Scientist: The binder covers a surface made mostly of loops, where exposed aromatic and aliphatic side chains lie among polar groups. The target is a farnesoic acid O-methyl transferase domain-containing protein from Anopheles.

Target sequence: MKSLEVAVIVVLANLLYAGGSHGSLLSAIAGCKQYSSNAGYDDALLYIPTGNLQNVGHRSDSKVFKFGVLGPNDGHLRYGETLFPYGKSVIEIVIGGWDNTKSVARQQLRLTKTLFTNNQLGERQTPGILSPYHPTIFVLEVFNNGVVQVSIDGHAHPFLTFFDNTRTPANYMAFTKWNRDLIFFYDCPLTP

Starting minibinder: MSLYEIAKEIAKDFVEIQERRLKDKGGNSAEELLEMHVEAFKEQKEQVEDLIKAASKKDQEEAKKLEKLLKEMEKVYEKLKKKFEEMIKQ

This is the structural model for those sequences.
Amino acid sequence: MKSLEVAVIVVLANLLYAGGSHGSLLSAIAGCKQYSSNAGYDDALLYIPTGNLQNVGHRSDSKVFKFGVLGPNDGHLRYGETLFPYGKSVIEIVIGGWDNTKSVARQQLRLTKTLFTNNQLGERQTPGILSPYHPTIFVLEVFNNGVVQVSIDGHAHPFLTFFDNTRTPANYMAFTKWNRDLIFFYDCPLTP
Amino acid sequence: MSLYEIAKEIAKDFVEIQERRLKDKGGNSAEELLEMHVEAFKEQKEQVEDLIKAASKKDQEEAKKLEKLLKEMEKVYEKLKKKFEEMIKQ
């Protein structure tokens, strides 16, 4: 009785506290898949074939992907041509790096999971772009000509734009972390 | 790090990831996982064959170690392939 009353109060308090935010949190990730790996930066990553996704935007000169990050810092996305991208170009997008202050894009040529080159392609100051309390939804657009853009969903302009002269196709993608645990969502519906 | 050590790490990563896919399909059908397994090993084999070619130009002993490793990788690939095939029969 007392334990049940406390449990009900805690559940109601969480619903009331996140009332508007709770609806927003659920609607933001509605229809997304949740990424099942917690691999670290130096681990082998679980690449997902983008050809099997349900919510890829196909434009005449680009592909569009919507994904989400819940966590305090360092939401990392990597994409590339092959399922095991060793000896192949990989594009890394770091969202909210440096304790959630800066976002960067890099091109990497990976010989192993820990032996790779790192070529910075772009940088933007992005203080507070991630949150451990609500997911932030992003839109990745990869153009055939090598231009890549990353936006916060619903924003008119990308916060990060860069050029990838290797024109790495986003045939496979994976997520990883730096020093904090995160939750990643992918294959999010392009339209609410 | 030698070419052999690079190839060993690549082979280890393949086994680790494919064993995880056997435990958690991650939204894929068993047929899709089998197709991914076959395609992934084709790519991995090509990568190791390129290392063998590179090693053959400078270090025949390393090339022989890489060739032996590739044969071991093929055996492990076939063992895992049977496991994906058993998933389809369910």

How do they meet?

Colleague: The binder's first helix runs past target Thr112, Lys113, Tyr86, Ala44 and Leu46. Its second covers Pro49, Thr82 and Leu83, and both reach Phe84. All structures and binding effects here are computed, with none tested experimentally. Each design is compared with the template, the leading sequence at that point.

Scientist: Does R21F improve, impair or maintain binding?

Colleague: It likely impairs it severely, and no reliable complex emerges. Binder Arg21, in the first helix, lies against target Leu46 and Leu83 and hydrogen-bonds to the backbone of Tyr47. Phenylalanine is hydrophobic enough for the leucines but cannot make that bond, which may explain the loss.

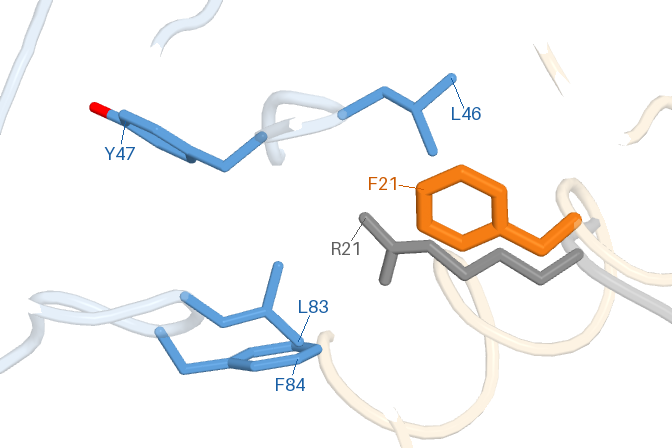
R21F near target Leu46, Tyr47, Leu83 and Phe84, with the old side chain gray, the new one orange and target residues blue. These views use one predicted model apiece and draw its polar contacts as dashes; the text counts only contacts that most of the models share.

Scientist: With R21A+M36F, is binding increased, decreased or unchanged?

Colleague: Sharply decreased, by prediction, again without a trustworthy pose. Alanine removes Arg21's reach and hydrogen bonding, while a rigid ring replaces the second helix's Met36 against target Pro49 and Leu83. Losing the arginine could be enough, but the effects aren't separated.

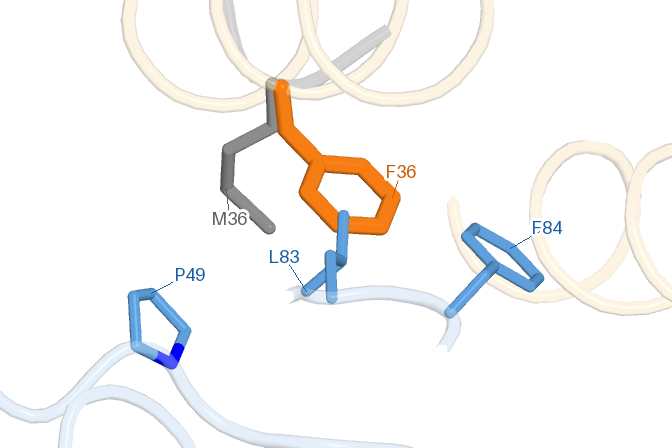
M36F, laid onto the earlier design's pose, beside target Pro49, Leu83 and Phe84.

Scientist: Is D13L+E16P an improvement?

Colleague: No, a large predicted regression, with the binder's placement uncertain. Binder Asp13 contacts target Ala44, hydrogen-bonds to Tyr86 and forms a salt bridge with Lys113. Leucine can make neither polar interaction. Glu16 only grazes the target's Ala44, but proline there could disrupt the first helix, so either mutation may be responsible.

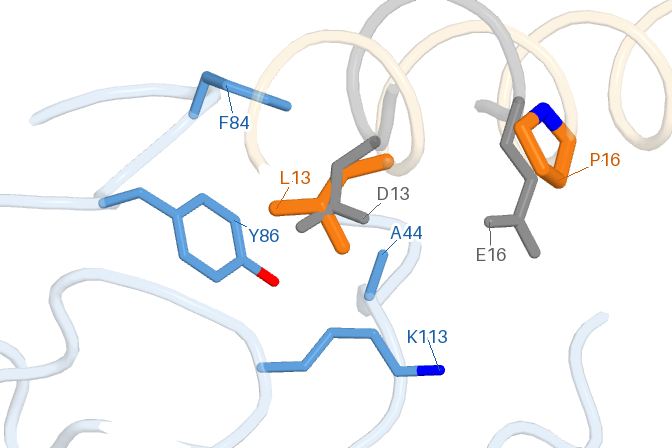
D13L+E16P with target Ala44, Phe84, Tyr86 and Lys113.

Scientist: What would you estimate for E9R?

Colleague: It likely weakens binding greatly. Binder Glu9, a turn before Asp13, rests against target Thr112 and also pairs with Lys113. The variant has no dependable pose to inspect, but replacing that attraction with a like charge is a plausible cause.

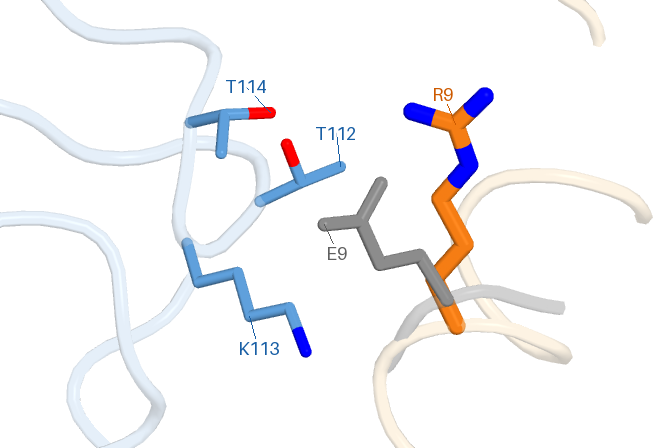
E9R beside target Thr112, Lys113 and Thr114.

Scientist: How would you classify E9Q+E43V?

Colleague: As a steep decrease in predicted binding, with no convincing complex. Glutamine keeps Glu9's shape but lacks the charge for target Lys113. Valine shortens binder residue 43, which meets target Thr82 from the second helix, and its branching suits helices poorly. Both could contribute.

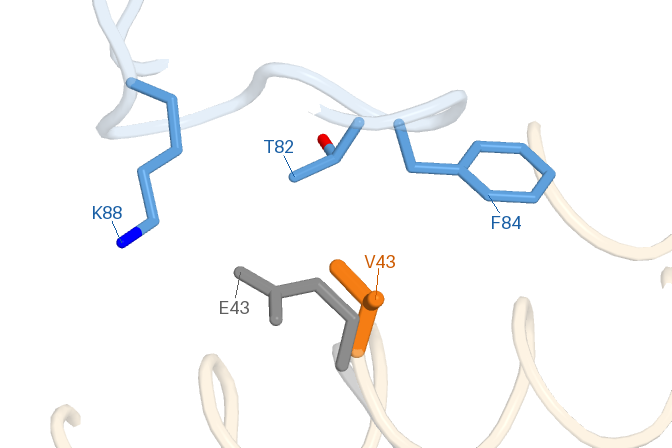
E43V near target Thr82, Phe84 and Lys88.

Scientist: Does I10L make a better binder?

Colleague: No, it is predicted to be worse. Either side chain at binder position 10 touches target Tyr86, but with leucine, Asp13 loses its hydrogen bond and packing with that tyrosine, and Ile17 loses target Phe84. New contacts from Asp13 to target Lys113 and from Gln44 to Phe84 apparently don't compensate. Moving one methyl group seems to unsettle the neighbors.

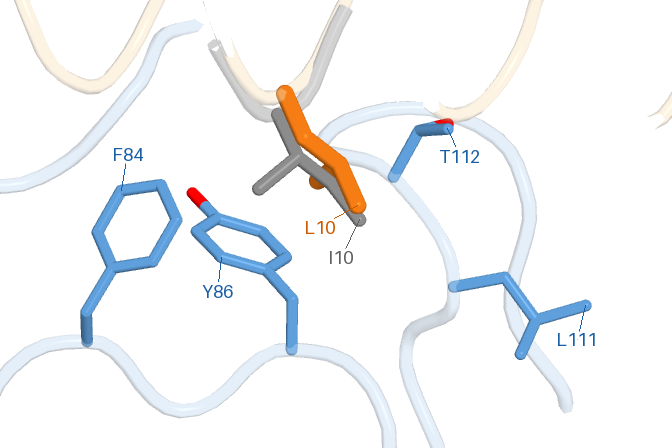
I10L among target Phe84, Tyr86, Leu111 and Thr112.

Scientist: Would I17V+E43A help, hurt or make no difference?

Colleague: It likely hurts. Binder Ile17 spans target Ala44, Leu46 and Phe84, whereas the shorter valine reaches only Ala44. Alanine at 43 merely brushes target Thr82 and Phe84. Binder Arg20 gains a hydrogen bond to Ala44's backbone, but Gln18 loses Phe84. Thinner packing probably costs binding, though I can't divide the blame.

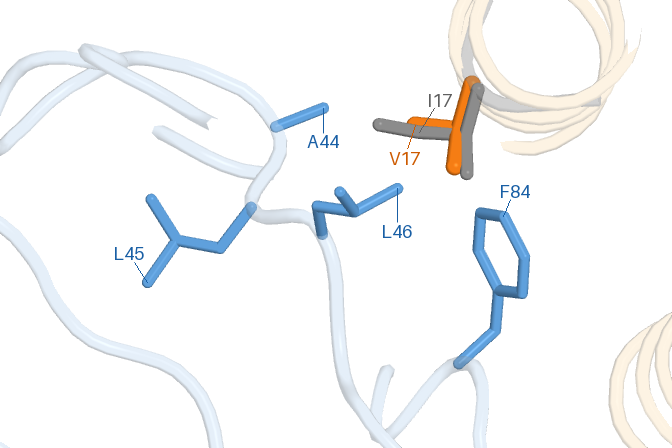
I17V with target Ala44, Leu45, Leu46 and Phe84.

Scientist: Which way does G26L move binding?

Colleague: Predicted binding increases. Gly26, in the loop between the binder's helices, has no stable target contact. Leucine reaches target Tyr35, Leu46 and Ile48, and its backbone hydrogen-bonds to Tyr186. In the binder's helices, Ile10 gains target Phe84, Ile17 gains Leu45 and Arg20 bonds to Ala44's backbone, while Gln18 and Ala40 lose Phe84. Covering more hydrophobic surface may be the benefit. This design becomes the template.

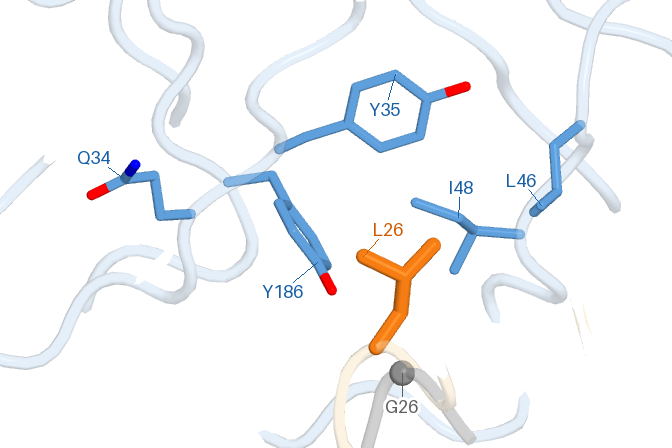
G26L with target Gln34, Tyr35, Leu46, Ile48 and Tyr186.

Scientist: Does E9W+D13S improve on that?

Colleague: No, it is a major regression in the prediction. Tryptophan spreads across target Ala44, Tyr86, Leu111, Thr112 and Lys113, and serine touches Phe84. Yet the salt bridges to Lys113 and the hydrogen bond to Tyr86 disappear. Binder Met1 picks up Thr112, but Ile10 loses Tyr86, Phe14 loses Phe84 and Arg20 loses its backbone bond. A broad aromatic contact seems a poor substitute for the paired charges.

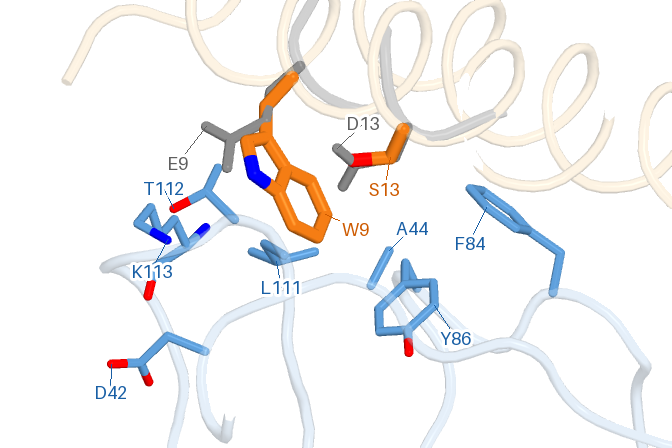
E9W+D13S with target Asp42, Ala44, Phe84, Tyr86, Leu111, Thr112 and Lys113.

Scientist: What is your estimate for E9H+A40R?

Colleague: Binding is likely much impaired, and the pose is unresolved. Histidine cannot supply Glu9's negative charge. Binder Ala40 sits just at the edge of target Leu83 and Phe84, where a long, charged arginine may fit badly. Their separate costs are unknown.

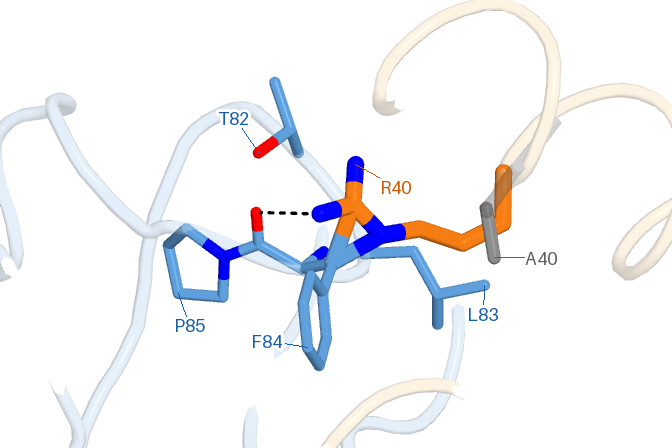
A40R near target Thr82, Leu83, Phe84 and Pro85.

Scientist: Does binding rise, fall or hold with M36L+E39Q?

Colleague: It is predicted to rise. Leucine keeps the methionine's contacts with target Pro49 and Leu83, and being less flexible, may give up less freedom on binding. Binder Glu39 only skims target Tyr172, while the neutral glutamine settles against Leu83. Either could help, and both enter the template.

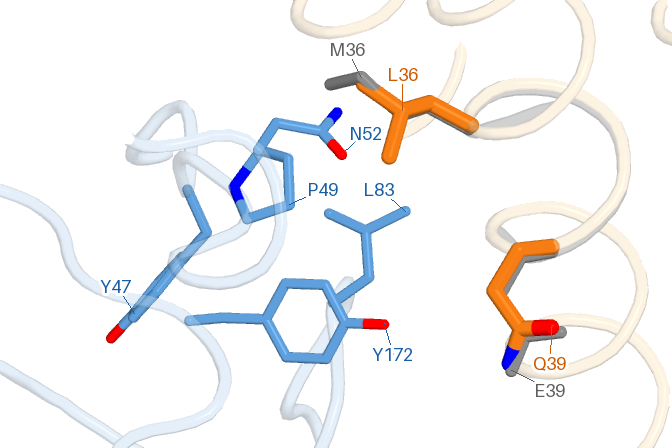
M36L+E39Q with target Tyr47, Pro49, Asn52, Leu83 and Tyr172.

Scientist: Is Q44A+Q47L a step forward?

Colleague: Yes, a predicted improvement. Binder residue 44, further along the second helix, still touches target Phe84 as alanine. Leucine at 47 gives up the glutamine's hydrogen bonds to the backbone of target Phe84 and Tyr86 but stays against Tyr86, and binder Ile6 gains target Leu115. Nonpolar, helix-favoring residues may suit this aromatic patch well enough to outweigh those bonds. The pair is carried forward, with neither credited alone.

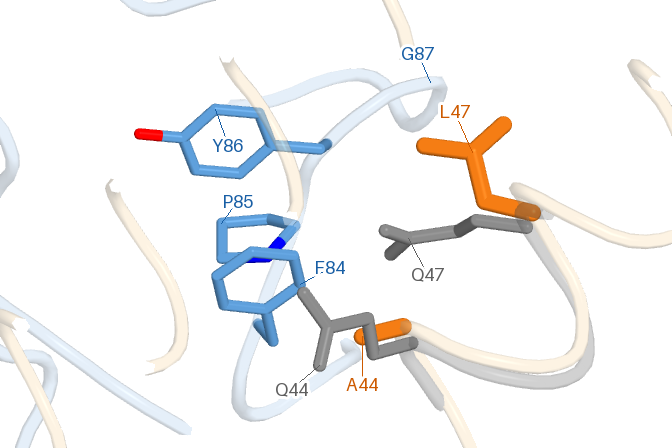
Q44A+Q47L beside target Phe84, Pro85, Tyr86 and Gly87.

Scientist: What do you expect from the reversal Q39E?

Colleague: It likely maintains binding. Both side chains lie against target Leu83, so charge seems to matter little here. That points toward M36L as the source of the earlier gain, although the template has changed since. Gln39 stays.

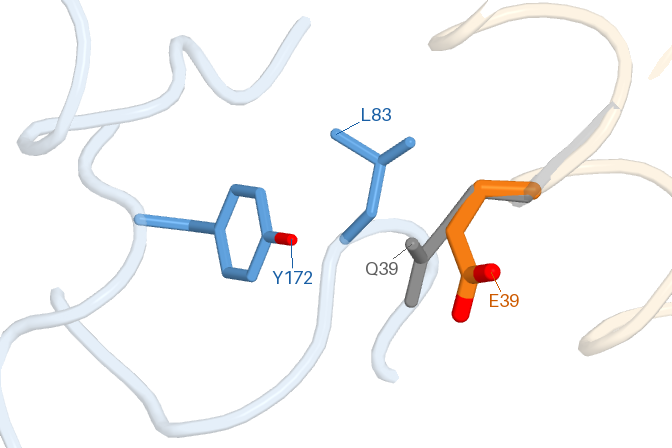
Q39E near target Leu83 and Tyr172.

Scientist: How would you class V48I?

Colleague: Essentially unchanged, as modeled. Neither residue at this second-helix position makes a lasting target contact, so the extra carbon presumably has nothing to offer the interface. The template keeps valine.

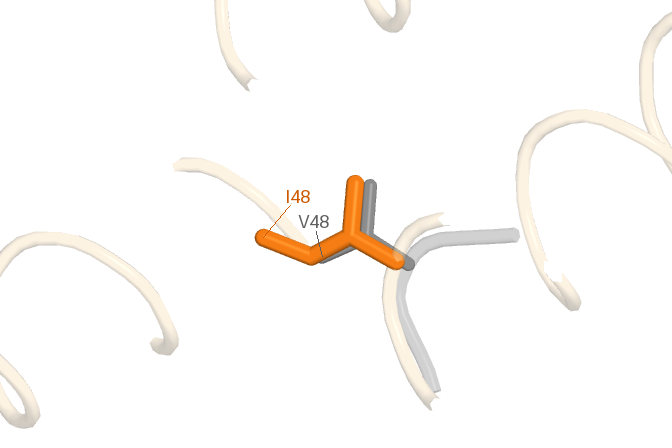
V48I, with no target residue close enough to be drawn.

Scientist: Is E32Y an improvement?

Colleague: No, predicted binding is neither better nor worse. Binder Glu32, early in the second helix, hardly reaches target Asn52 in this template. Tyrosine lies against both Asn52 and Pro49, but the contacts don't explain why that brings no gain. It isn't adopted.

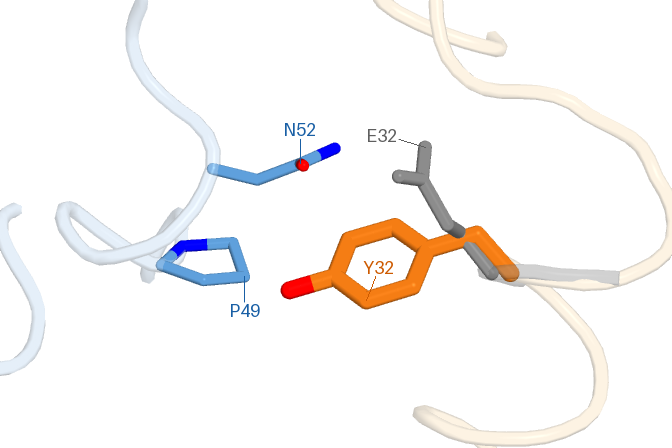
E32Y beside target Pro49 and Asn52.

Scientist: Does E43F strengthen, weaken or preserve binding?

Colleague: It likely weakens it greatly. In this template, binder Glu43 contacts target Thr82 and Leu83 and hydrogen-bonds to the backbone of Leu83 and Phe84. Phenylalanine keeps the packing but not the bonds. Binder Ile6 also loses target Leu115, Ile17 loses Leu46, and Asn28 loses its hydrogen bond to Asn52. Glutamate may anchor the whole arrangement, consistent with the setbacks in the designs containing valine or alanine here.

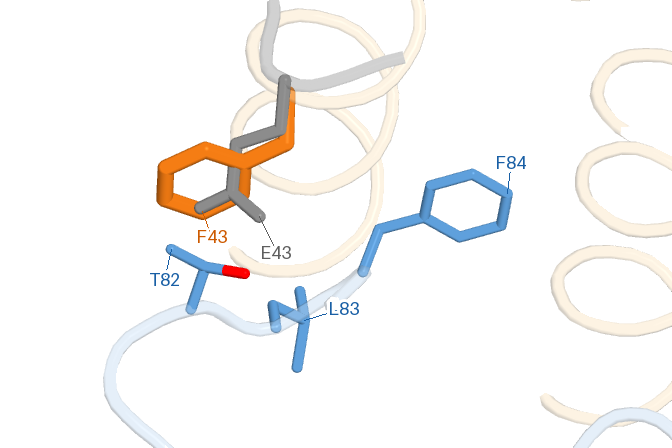
E43F with target Thr82, Leu83 and Phe84.

Scientist: And is binding higher, lower or unchanged with L36F+L47Y?

Colleague: About unchanged in the prediction. Phenylalanine keeps target Pro49 but loses Leu83. Tyrosine keeps Tyr86, adds Gly87 and Leu111, and hydrogen-bonds to Leu111's backbone. Binder Glu32 replaces Asn28 in bonding to target Asn52. Gains and losses may cancel, or both mutations may be neutral. The leucines stay.

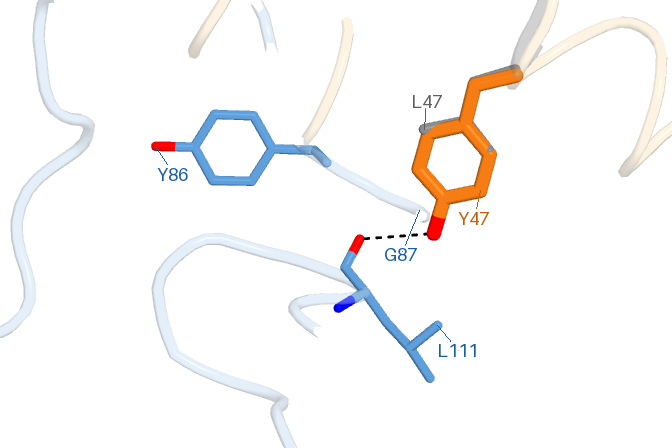
L47Y with target Tyr86, Gly87 and Leu111.

Scientist: Which design comes out best overall?

Colleague: The one carrying G26L+M36L+E39Q+Q44A+Q47L. Its modeled interface is confident, and it is predicted to bind far better than the start.

Final sequence: MSLYEIAKEIAKDFVEIQERRLKDKLGNSAEELLELHVQAFKEAKELVEDLIKAASKKDQEEAKKLEKLLKEMEKVYEKLKKKFEEMIKQ

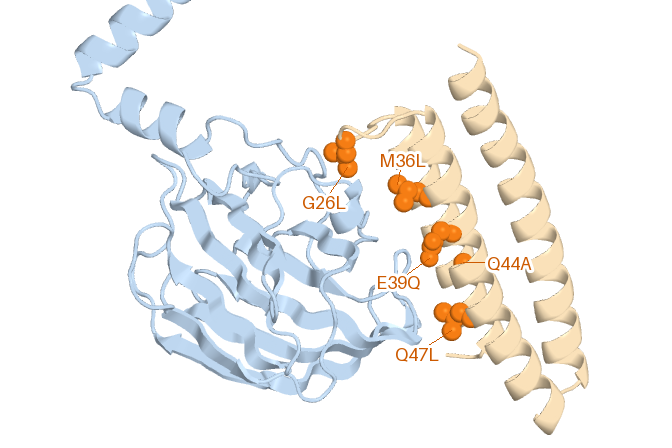
The whole final complex, with the target pale blue, the binder pale orange and side chains that differ from the start as orange spheres.

Scientist: So what does this target want from a binder?

Colleague: The predictions favor polar anchors around a closely fitted hydrophobic center. The anchors are binder Glu9 and Asp13 for target Lys113, with Asp13 also bonding to Tyr86, and Arg21 and Glu43 for the target's loop backbone. Between them, binder Ile10, Phe14 and Ile17 gather around target Phe84, with Ile17 extending to Leu46.

On the second helix, they favor leucine at 36 against target Pro49 and Leu83, and alanine at 44 with leucine at 47 against Phe84 and Tyr86. Leucine at loop position 26 is also favored, though its own contacts don't stand out in the final model, leaving its role uncertain. Positions 32, 39 and 48 tolerate the alternatives tried.

They argue against putting a positive charge opposite Lys113, reshaping Ile10 or trading the anchors for hydrophobic bulk. Shrinking Ile17, a proline in the first helix and an arginine at 40 are also suspect, though each appears only alongside another mutation.